Client: The target is a Roadblock/LC7 family protein from Campylobacterota, possibly one domain of it: MIEFDQAMKRLRSVNGYLGSAVLNFSGETLYMDEENTNVDIAYSASIFNDAFRMISESSLDVGFAEASLVEARTEDGHVFLVNSSGDTSGDNFSKLTTFAIFRDDGNVALAKMIMEKAVKNMSQAMKEL

The starting minibinder is: MTTATWLAMTDEQRAVINTAFAYQGYKAMAEEKGEPYLTFDEYYEIMKPRHEIGRLRRAGLIR

Predicted complex (target, then binder):
């Protein structure tokens, strides 16, 4: 059994953390943490994943690779992070996306480093199912 | 499991599997805090409308 909460646990302790989710290749929620926020995390992750996919498609259309990480800063002091596990050896089932919301005065740089490692670790575990 | 096998399932079969993963995380976080938590069946009933809204949005049927 994949333990998404364990993979995402370190992210929850990063300064500025508000919430997070993990989505499967179809954009369906496999994990979410909305314990310390009034934000509907499942809805937010879905909407930002749609935007992330559009950015990936745009990158491909201009001749580059899929998006791996998108950071969006809002005018009201929030940062949204979306991070893809990337190539899954020809089958999409293990491709995962992580989503997180931080305050912009948080340790966003550390958050990005943790998310990049976590999404790849979770994706590798999905391959073993 | 492969993408083809997953997509061949019904919407309800996929929802049950996805909710089982989400429930594991929900339960683990509640246990870590020493807080009571819902049963899977109770959690699934609460989550079902959220899954449906998500499905409709992904299909372009609602905003």
């Amino acid at each position: 059994m994949i333990e998404f909460d364990q993979a995402m646990k370190r992210l929850r302790s990063v300064n500025g953390y508000l919430g997070s989710a993990v989505l499967n290749f179809s954009g369906e929620t496999l994990y979410m943490d909305e314990e310390n926020t009034n934000v509907d995390i499942a809805y937010s992750a879905s909407i930002f994943n749609d935007a992330f996919r559009m950015i990936s498609e745009s990158s491909l259309d201009v001749g580059f690779a899929e998006a791996s990480l998108v950071e969006a800063r809002t005018e009201d002091g929030h940062v949204f992070l979306v991070n893809s596990s990337g190539d899954t050896s020809g089958d999409n089932f293990s491709k995962l996306t992580t989503f997180a919301i931080f305050r912009d005065d948080g340790n966003v740089a550390l958050a990005k480093m943790i998310m990049e490692k976590a999404v790849k670790n979770m994706s590798q575990a999905m391959k073993e199912l | 499991m492969t993408t083809a096998t997953w997509l061949a399932m019904t919407d309800e079969q996929r929802a049950v599997i996805n909710t089982a993963f989400a429930y594991q995380g929900y339960k683990a976080m509640a246990e870590e805090k020493g807080e009571p938590y819902l049963t899977f069946d109770e959690y699934y009933e609460i989550m079902k409308p959220r899954h449906e809204i998500g499905r409709l949005r992904r299909a372009g049927l609602i905003r």

Where does it sit?

Consultant: Its first helix lies against target Phe25 and Phe93. The second crosses target Leu30 and reaches charged residues including Asp5, Arg12 and Asp33. The third meets target Glu28, Met32 and Tyr43. All structures and effects on binding here come from computational prediction, and none is measured.

Client: The first round edits the binder with Ala22→Met. What happens?

Consultant: It is expected to enhance affinity greatly, and becomes the reference, the design that later edits build on and are compared with. Alanine, in the second helix, offers only a backbone hydrogen bond to target Leu30. Methionine keeps that bond and lays its flexible side chain across target Thr29, Leu30 and Met32, probably filling unused space.

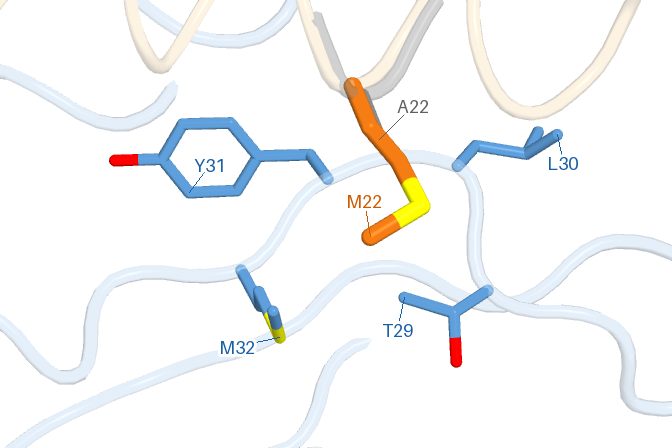
Ala22→Met beside target Thr29, Leu30, Tyr31 and Met32, with the old side chain gray, the new one orange and target residues blue. Dashes in these pictures mark polar contacts in a single prediction; some don't hold up in repeat predictions, and the text doesn't count them.

Client: What about Arg63→Trp, at the binder's tail?

Consultant: That is expected to reduce affinity, so arginine stays. Either residue only grazes target Tyr43. Contacts shift around binder Thr2 and Thr3, but nothing local explains the loss.

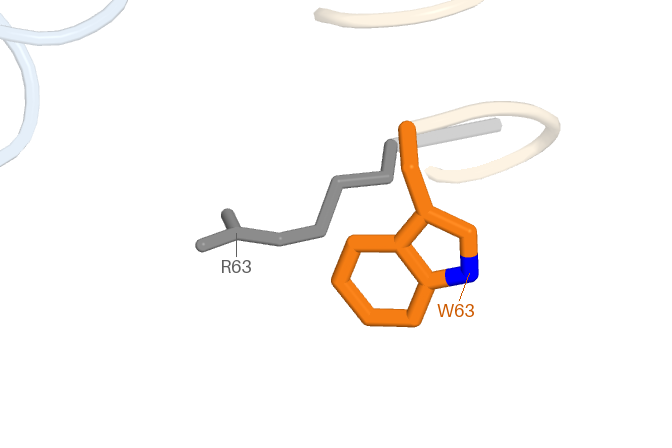
Arg63→Trp, with no target residue near enough to be drawn.

Client: And Thr2→Ser, just before the first helix?

Consultant: Predicted affinity is about unchanged, and the reference stands. Threonine rests against target Asp91, while the smaller serine only brushes Asp91 and Phe93. That packing seems to contribute little.

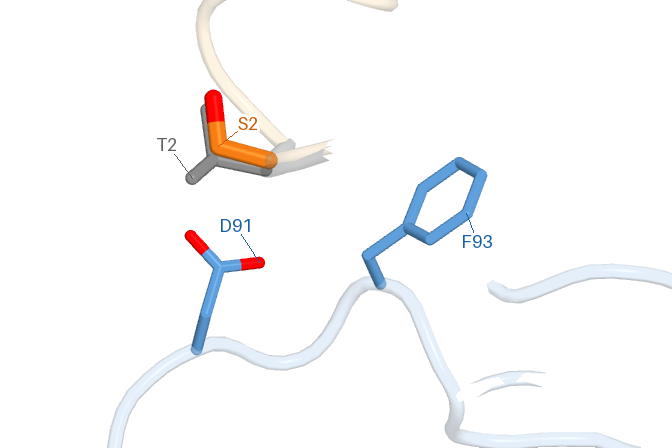
Thr2→Ser near target Asp91 and Phe93.

Client: How does Met22→Gly fare?

Consultant: It is expected to reduce affinity sharply and is dropped. The variant has no reliable placement on the target. Glycine cannot cover target Thr29, Leu30 and Met32 as methionine does, and its flexibility may also weaken the helix.

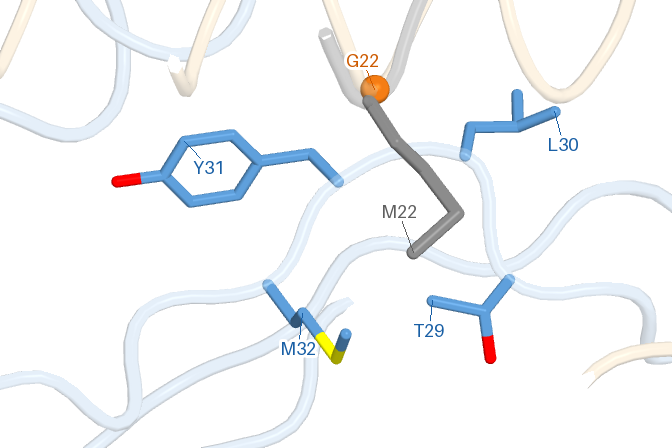
Met22→Gly with target Thr29, Leu30, Tyr31 and Met32.

Client: What does Arg58→Leu do in the third helix?

Consultant: Reduced affinity is expected, so Arg58 remains. Leucine still lies against target Gly27 and Glu28, but cannot form arginine's salt bridge to Glu28. The missing charge is a plausible cause.

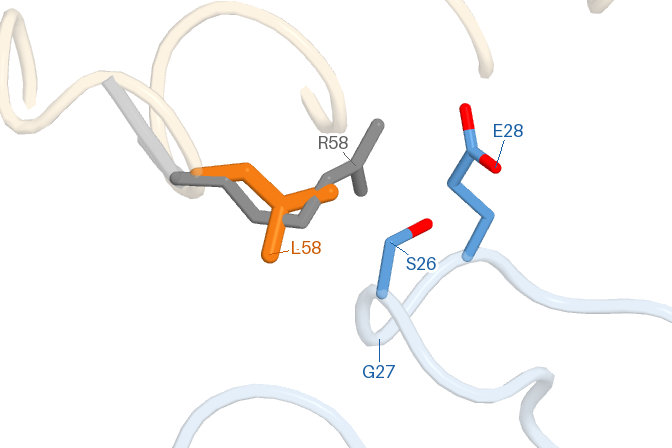
Arg58→Leu beside target Ser26, Gly27 and Glu28.

Client: And Gln24→Tyr, in the second helix?

Consultant: This edit is expected to reduce affinity and is set aside. Both side chains touch target Met1, but only glutamine hydrogen-bonds to the backbone of target Ile2. Losing that bond may matter, or the bulky ring may fit poorly.

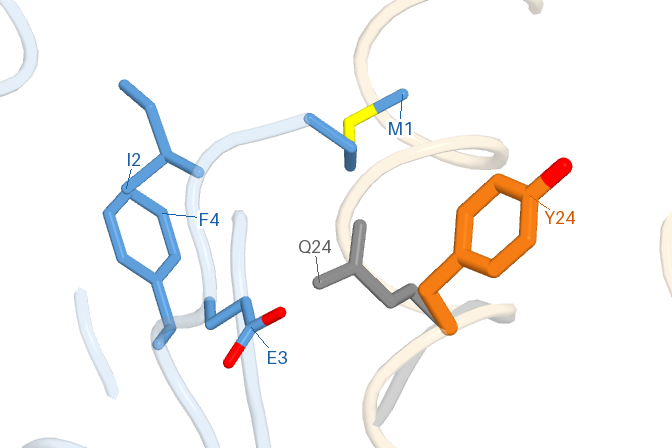
Gln24→Tyr near target Met1, Ile2, Glu3 and Phe4.

Client: What happens with Arg58→Gln?

Consultant: A large reduction in affinity is expected, and the reference holds. Glutamine hydrogen-bonds to the backbone of target Gly27, but gives up both the Glu28 salt bridge and the packing against those residues. Leucine preserves the packing, which may explain its milder penalty.

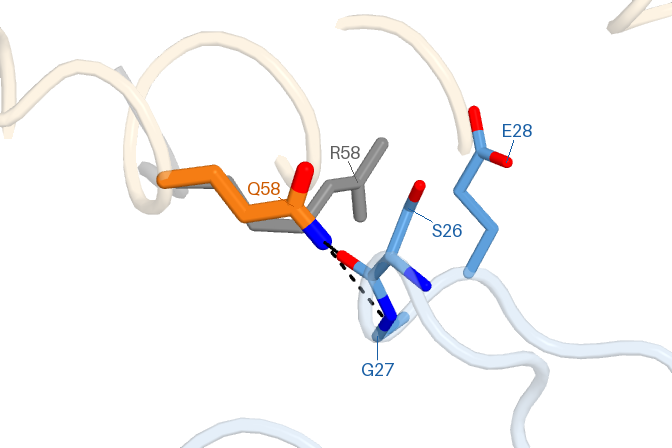
Arg58→Gln beside target Ser26, Gly27 and Glu28.

Client: This round combines Met1→Gln/Glu32→Phe/Arg50→Tyr. What is the result?

Consultant: Together they are expected to reduce affinity greatly, and none is kept. In the reference, binder Met1 touches target Phe93, binder Glu32 pairs with target Lys9 and Arg12, and binder Arg50 pairs with target Glu34 and Asp40. The variant cannot be positioned with confidence. Neutral aromatic rings cannot replace those salt bridges, but no single edit can be blamed.

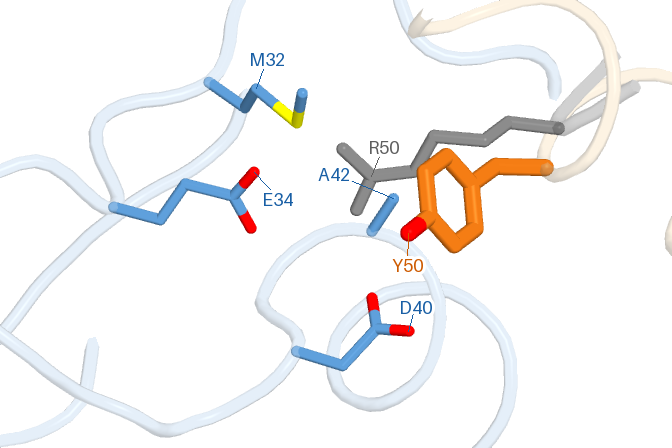
Arg50→Tyr, with the variant laid onto the earlier design's pose, near target Met32, Glu34, Asp40 and Ala42.

Client: What about Met22→Tyr?

Consultant: Affinity is expected to fall steeply, so methionine stays. No trustworthy binding arrangement emerges. A rigid ring may be too bulky where methionine bends along target Thr29, Leu30 and Met32, whereas alanine and glycine seem too small.

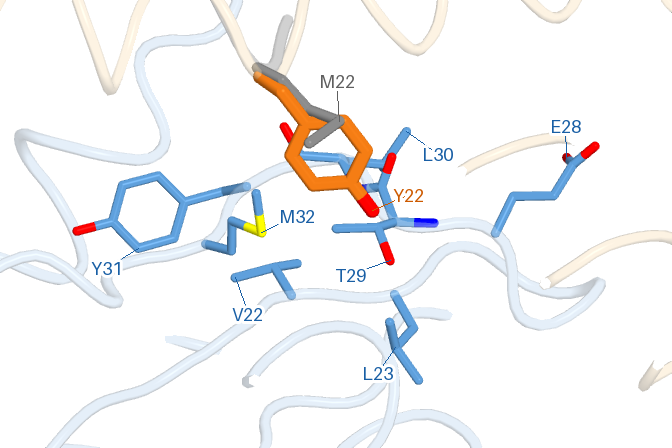
Met22→Tyr, with the variant laid onto the earlier design's pose, among target residues including Thr29, Leu30, Tyr31 and Met32.

Client: And Met29→Arg, further along the second helix?

Consultant: That is expected to enhance affinity, and becomes the reference. Methionine lies against target Arg12, Asp33 and Glu35 without complementing their charges. Arginine keeps those contacts, forms salt bridges with target Asp5, Asp33 and Glu35, and hydrogen-bonds to target Tyr31 and the Met32 backbone. A long, positive hydrogen-bond donor appears to suit this mostly acidic patch.

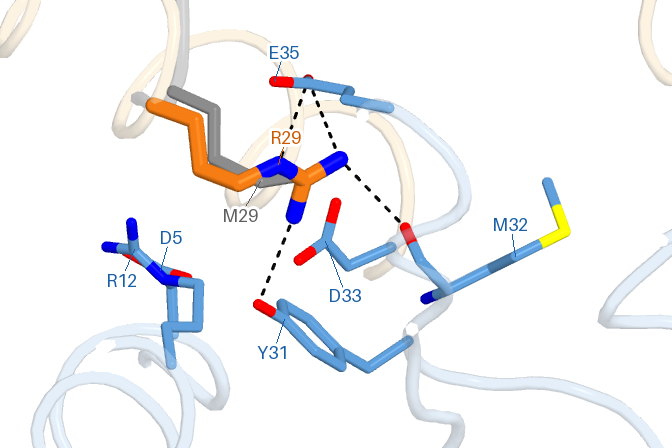
Met29→Arg among target Asp5, Arg12, Tyr31, Met32, Asp33 and Glu35.

Client: How does Asn18→Ser/Glu45→Ala/Gly54→Gln compare?

Consultant: Expected affinity stays about level, and the edits are left behind. Binder position 18 trades contact with target Leu30 for a hydrogen bond to the Thr29 backbone. The new Gln54 reaches target Ser46, while position 45 has no lasting contact either way. Binder Trp6 and Arg14 lose polar links to target Glu28, so gains and losses may cancel.

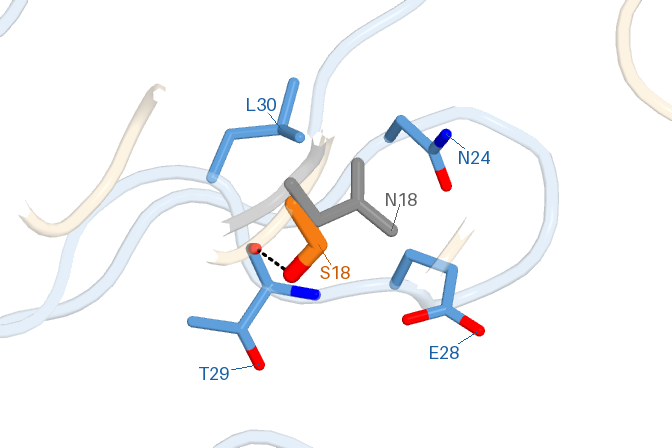
Asn18→Ser near target Asn24, Glu28, Thr29 and Leu30.

Client: What of Met22→Ala/Gln24→Met/Glu32→Arg?

Consultant: The set is expected to reduce affinity severely and is discarded. Its placement is too uncertain to describe new contacts. It removes the methionine that covers target Leu30, replaces the glutamine touching target Met1, and puts a positive charge where binder Glu32 pairs with target Arg12. Lost packing and repulsion are both plausible, but cannot be separated.

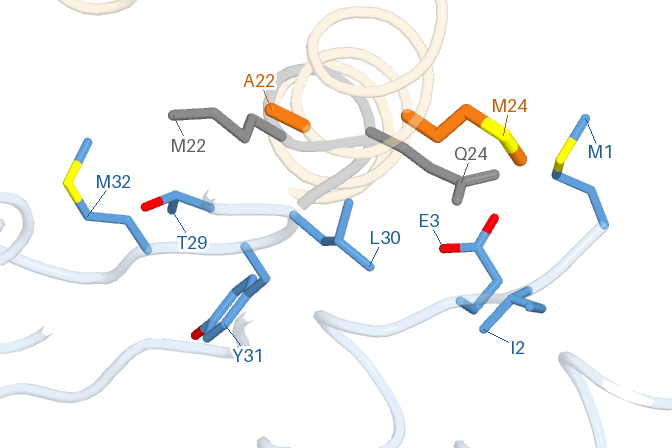
Met22→Ala/Gln24→Met with target Met1 to Glu3 and Thr29 to Met32.

Client: And Asn18→Ser alone?

Consultant: No real change in affinity is predicted, so the reference keeps asparagine. Serine again exchanges contact with target Leu30 for a bond to the Thr29 backbone, and the same links to target Glu28 disappear. A new hydrogen bond need not bring a net gain.

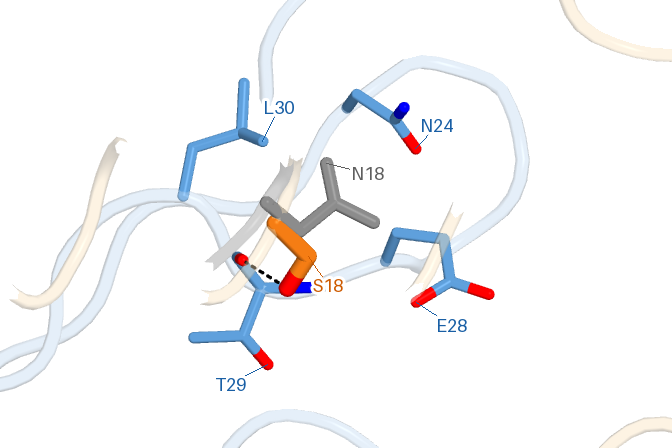
Asn18→Ser beside target Asn24, Glu28, Thr29 and Leu30.

Client: What does Trp6→Asn do in the first helix?

Consultant: It is expected to reduce affinity greatly, and tryptophan is retained. The large ring rests against target Phe25, Glu28 and Phe93 and hydrogen-bonds to Glu28. Asparagine makes no persistent contact, and binder Thr3 also loses its hydrogen bonds to target Asp91. Tryptophan probably anchors this end of the binder.

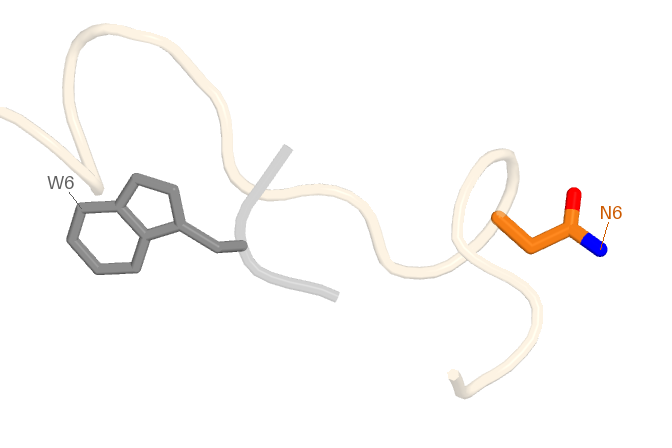
Trp6→Asn, with the old binder laid onto the new pose and no target residue near enough to be drawn.

Client: And Arg29→Phe?

Consultant: Expect a large reduction in affinity, so Arg29 stays. Phenylalanine still touches target Arg12, Tyr31, Asp33 and Glu35, but arginine's salt bridges and hydrogen bonds vanish. With methionine also inferior, this patch seems to reward polar pairing beyond simple coverage.

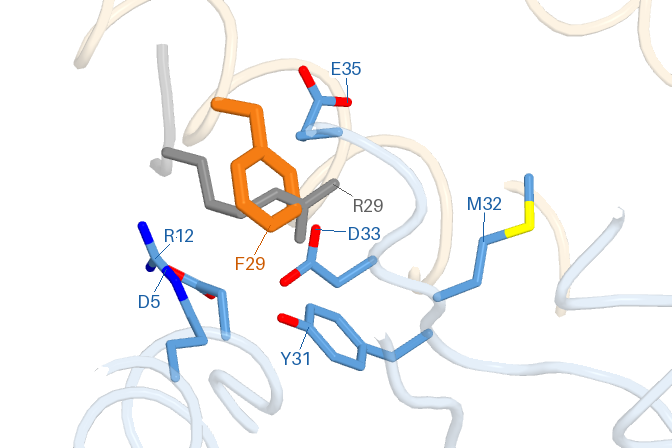
Arg29→Phe among target Asp5, Arg12, Tyr31, Met32, Asp33 and Glu35.

Client: What comes of Ala15→Asp/Gln24→Ala/Glu35→Lys?

Consultant: Affinity is expected to be much the same, and the reference stands. Binder positions 15 and 35 have no stable contact before or after, and Ala24 gives up touching target Met1. Gln24 already lacks its bond to target Ile2 in this reference, which may be why it seems dispensable here.

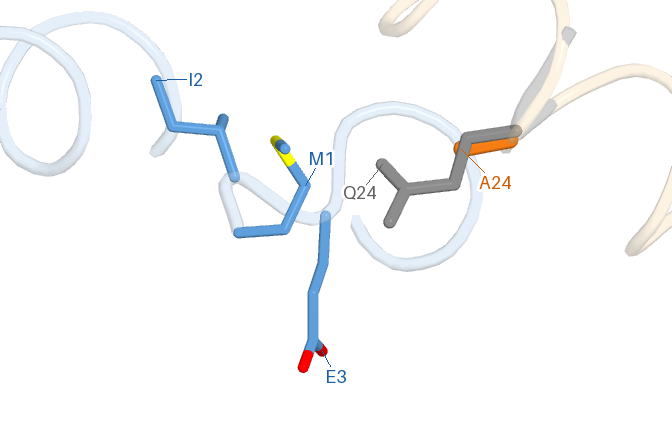
Gln24→Ala near target Met1, Ile2 and Glu3.

Client: And Ala15→Asp/Asn18→Ala/His51→Leu?

Consultant: This combination is expected to enhance affinity, and all three edits enter the reference. Ala18 only skims target Thr29 and Leu30, where asparagine rests against Leu30, and binder positions 15 and 51 remain without steady contacts. Binder Met22 gains contact with target Tyr31, but it also does so in the neutral Asn18→Ser rounds. The contacts don't explain the gain, and no edit can take sole credit.

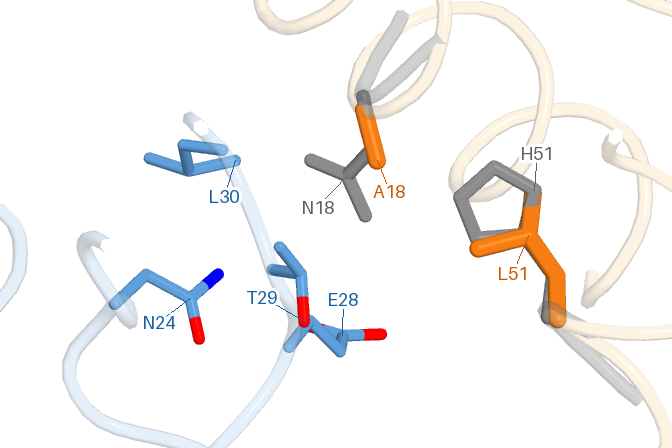
Asn18→Ala/His51→Leu with target Asn24, Glu28, Thr29 and Leu30.

Client: How about Ala18→Asn/Met22→Ala/Met47→Ile?

Consultant: Greatly reduced affinity is expected, so none carries forward. Binder Asn18 touches target Leu30 and bonds to Glu28. Ala22 keeps its backbone bond but loses methionine's packing against target Thr29, Leu30 and Tyr31, and Ile47 scarcely reaches target Met32, which Met47 lies against. The loss at position 22 fits earlier rounds, though the other edits may contribute.

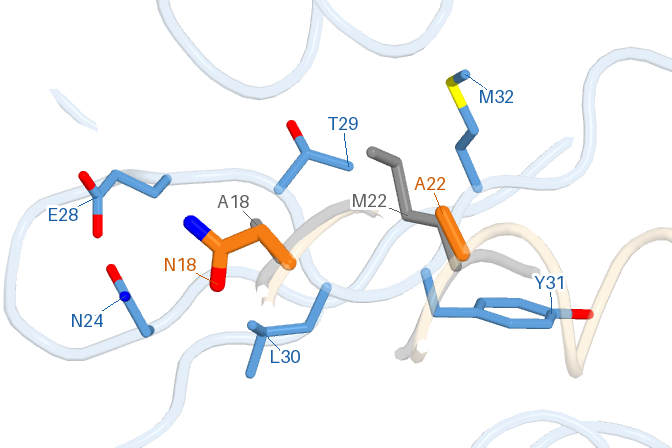
Met22→Ala/Ala18→Asn with target Asn24 and Glu28 to Met32.

Client: What does Arg63→Glu do?

Consultant: It leaves predicted affinity essentially unchanged and is not adopted. Arginine only brushes target Tyr43 and glutamate makes no lasting contact, so charge at this tail seems unimportant.

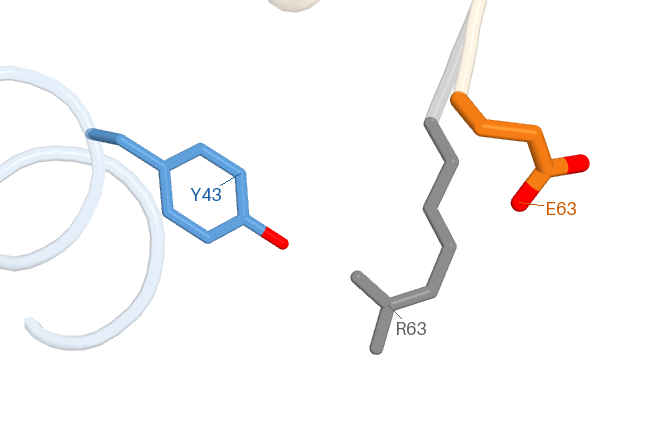
Arg63→Glu near target Tyr43.

Client: Which design comes out best?

Consultant: The one carrying Ala15→Asp/Asn18→Ala/Ala22→Met/Met29→Arg/His51→Leu. Together these are expected to enhance affinity greatly over the start, and the interface is confidently predicted. Its sequence is: MTTATWLAMTDEQRDVIATAFMYQGYKARAEEKGEPYLTFDEYYEIMKPRLEIGRLRRAGLIR

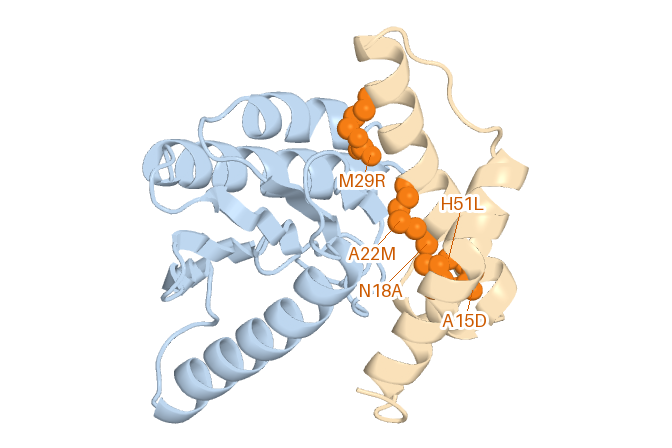
The whole final complex, with the target pale blue, the binder pale orange and side chains that differ from the start as orange spheres.

Client: So what does this target want from a binder?

Consultant: The predictions favor a flexible hydrophobic side chain at binder position 22, with methionine lying along the target strand around Leu30. They favor arginine at 29, facing target Asp5, Asp33 and Glu35, and tryptophan at 6, against target Phe25 and Phe93. Arginine is also preferred at 58, beside target Gly27 and Glu28, although its salt bridge is absent from the final model.

Binder Glu32, Met47 and Arg50 look worth keeping, and Asp15, Ala18 and Leu51 help as a set, but that evidence comes only from combined edits. The predictions argue against tiny residues or tyrosine at 22, hydrophobic replacements at 29, a small polar residue at 6, neutral ones at 58, and bulky aromatics at 24 or 63.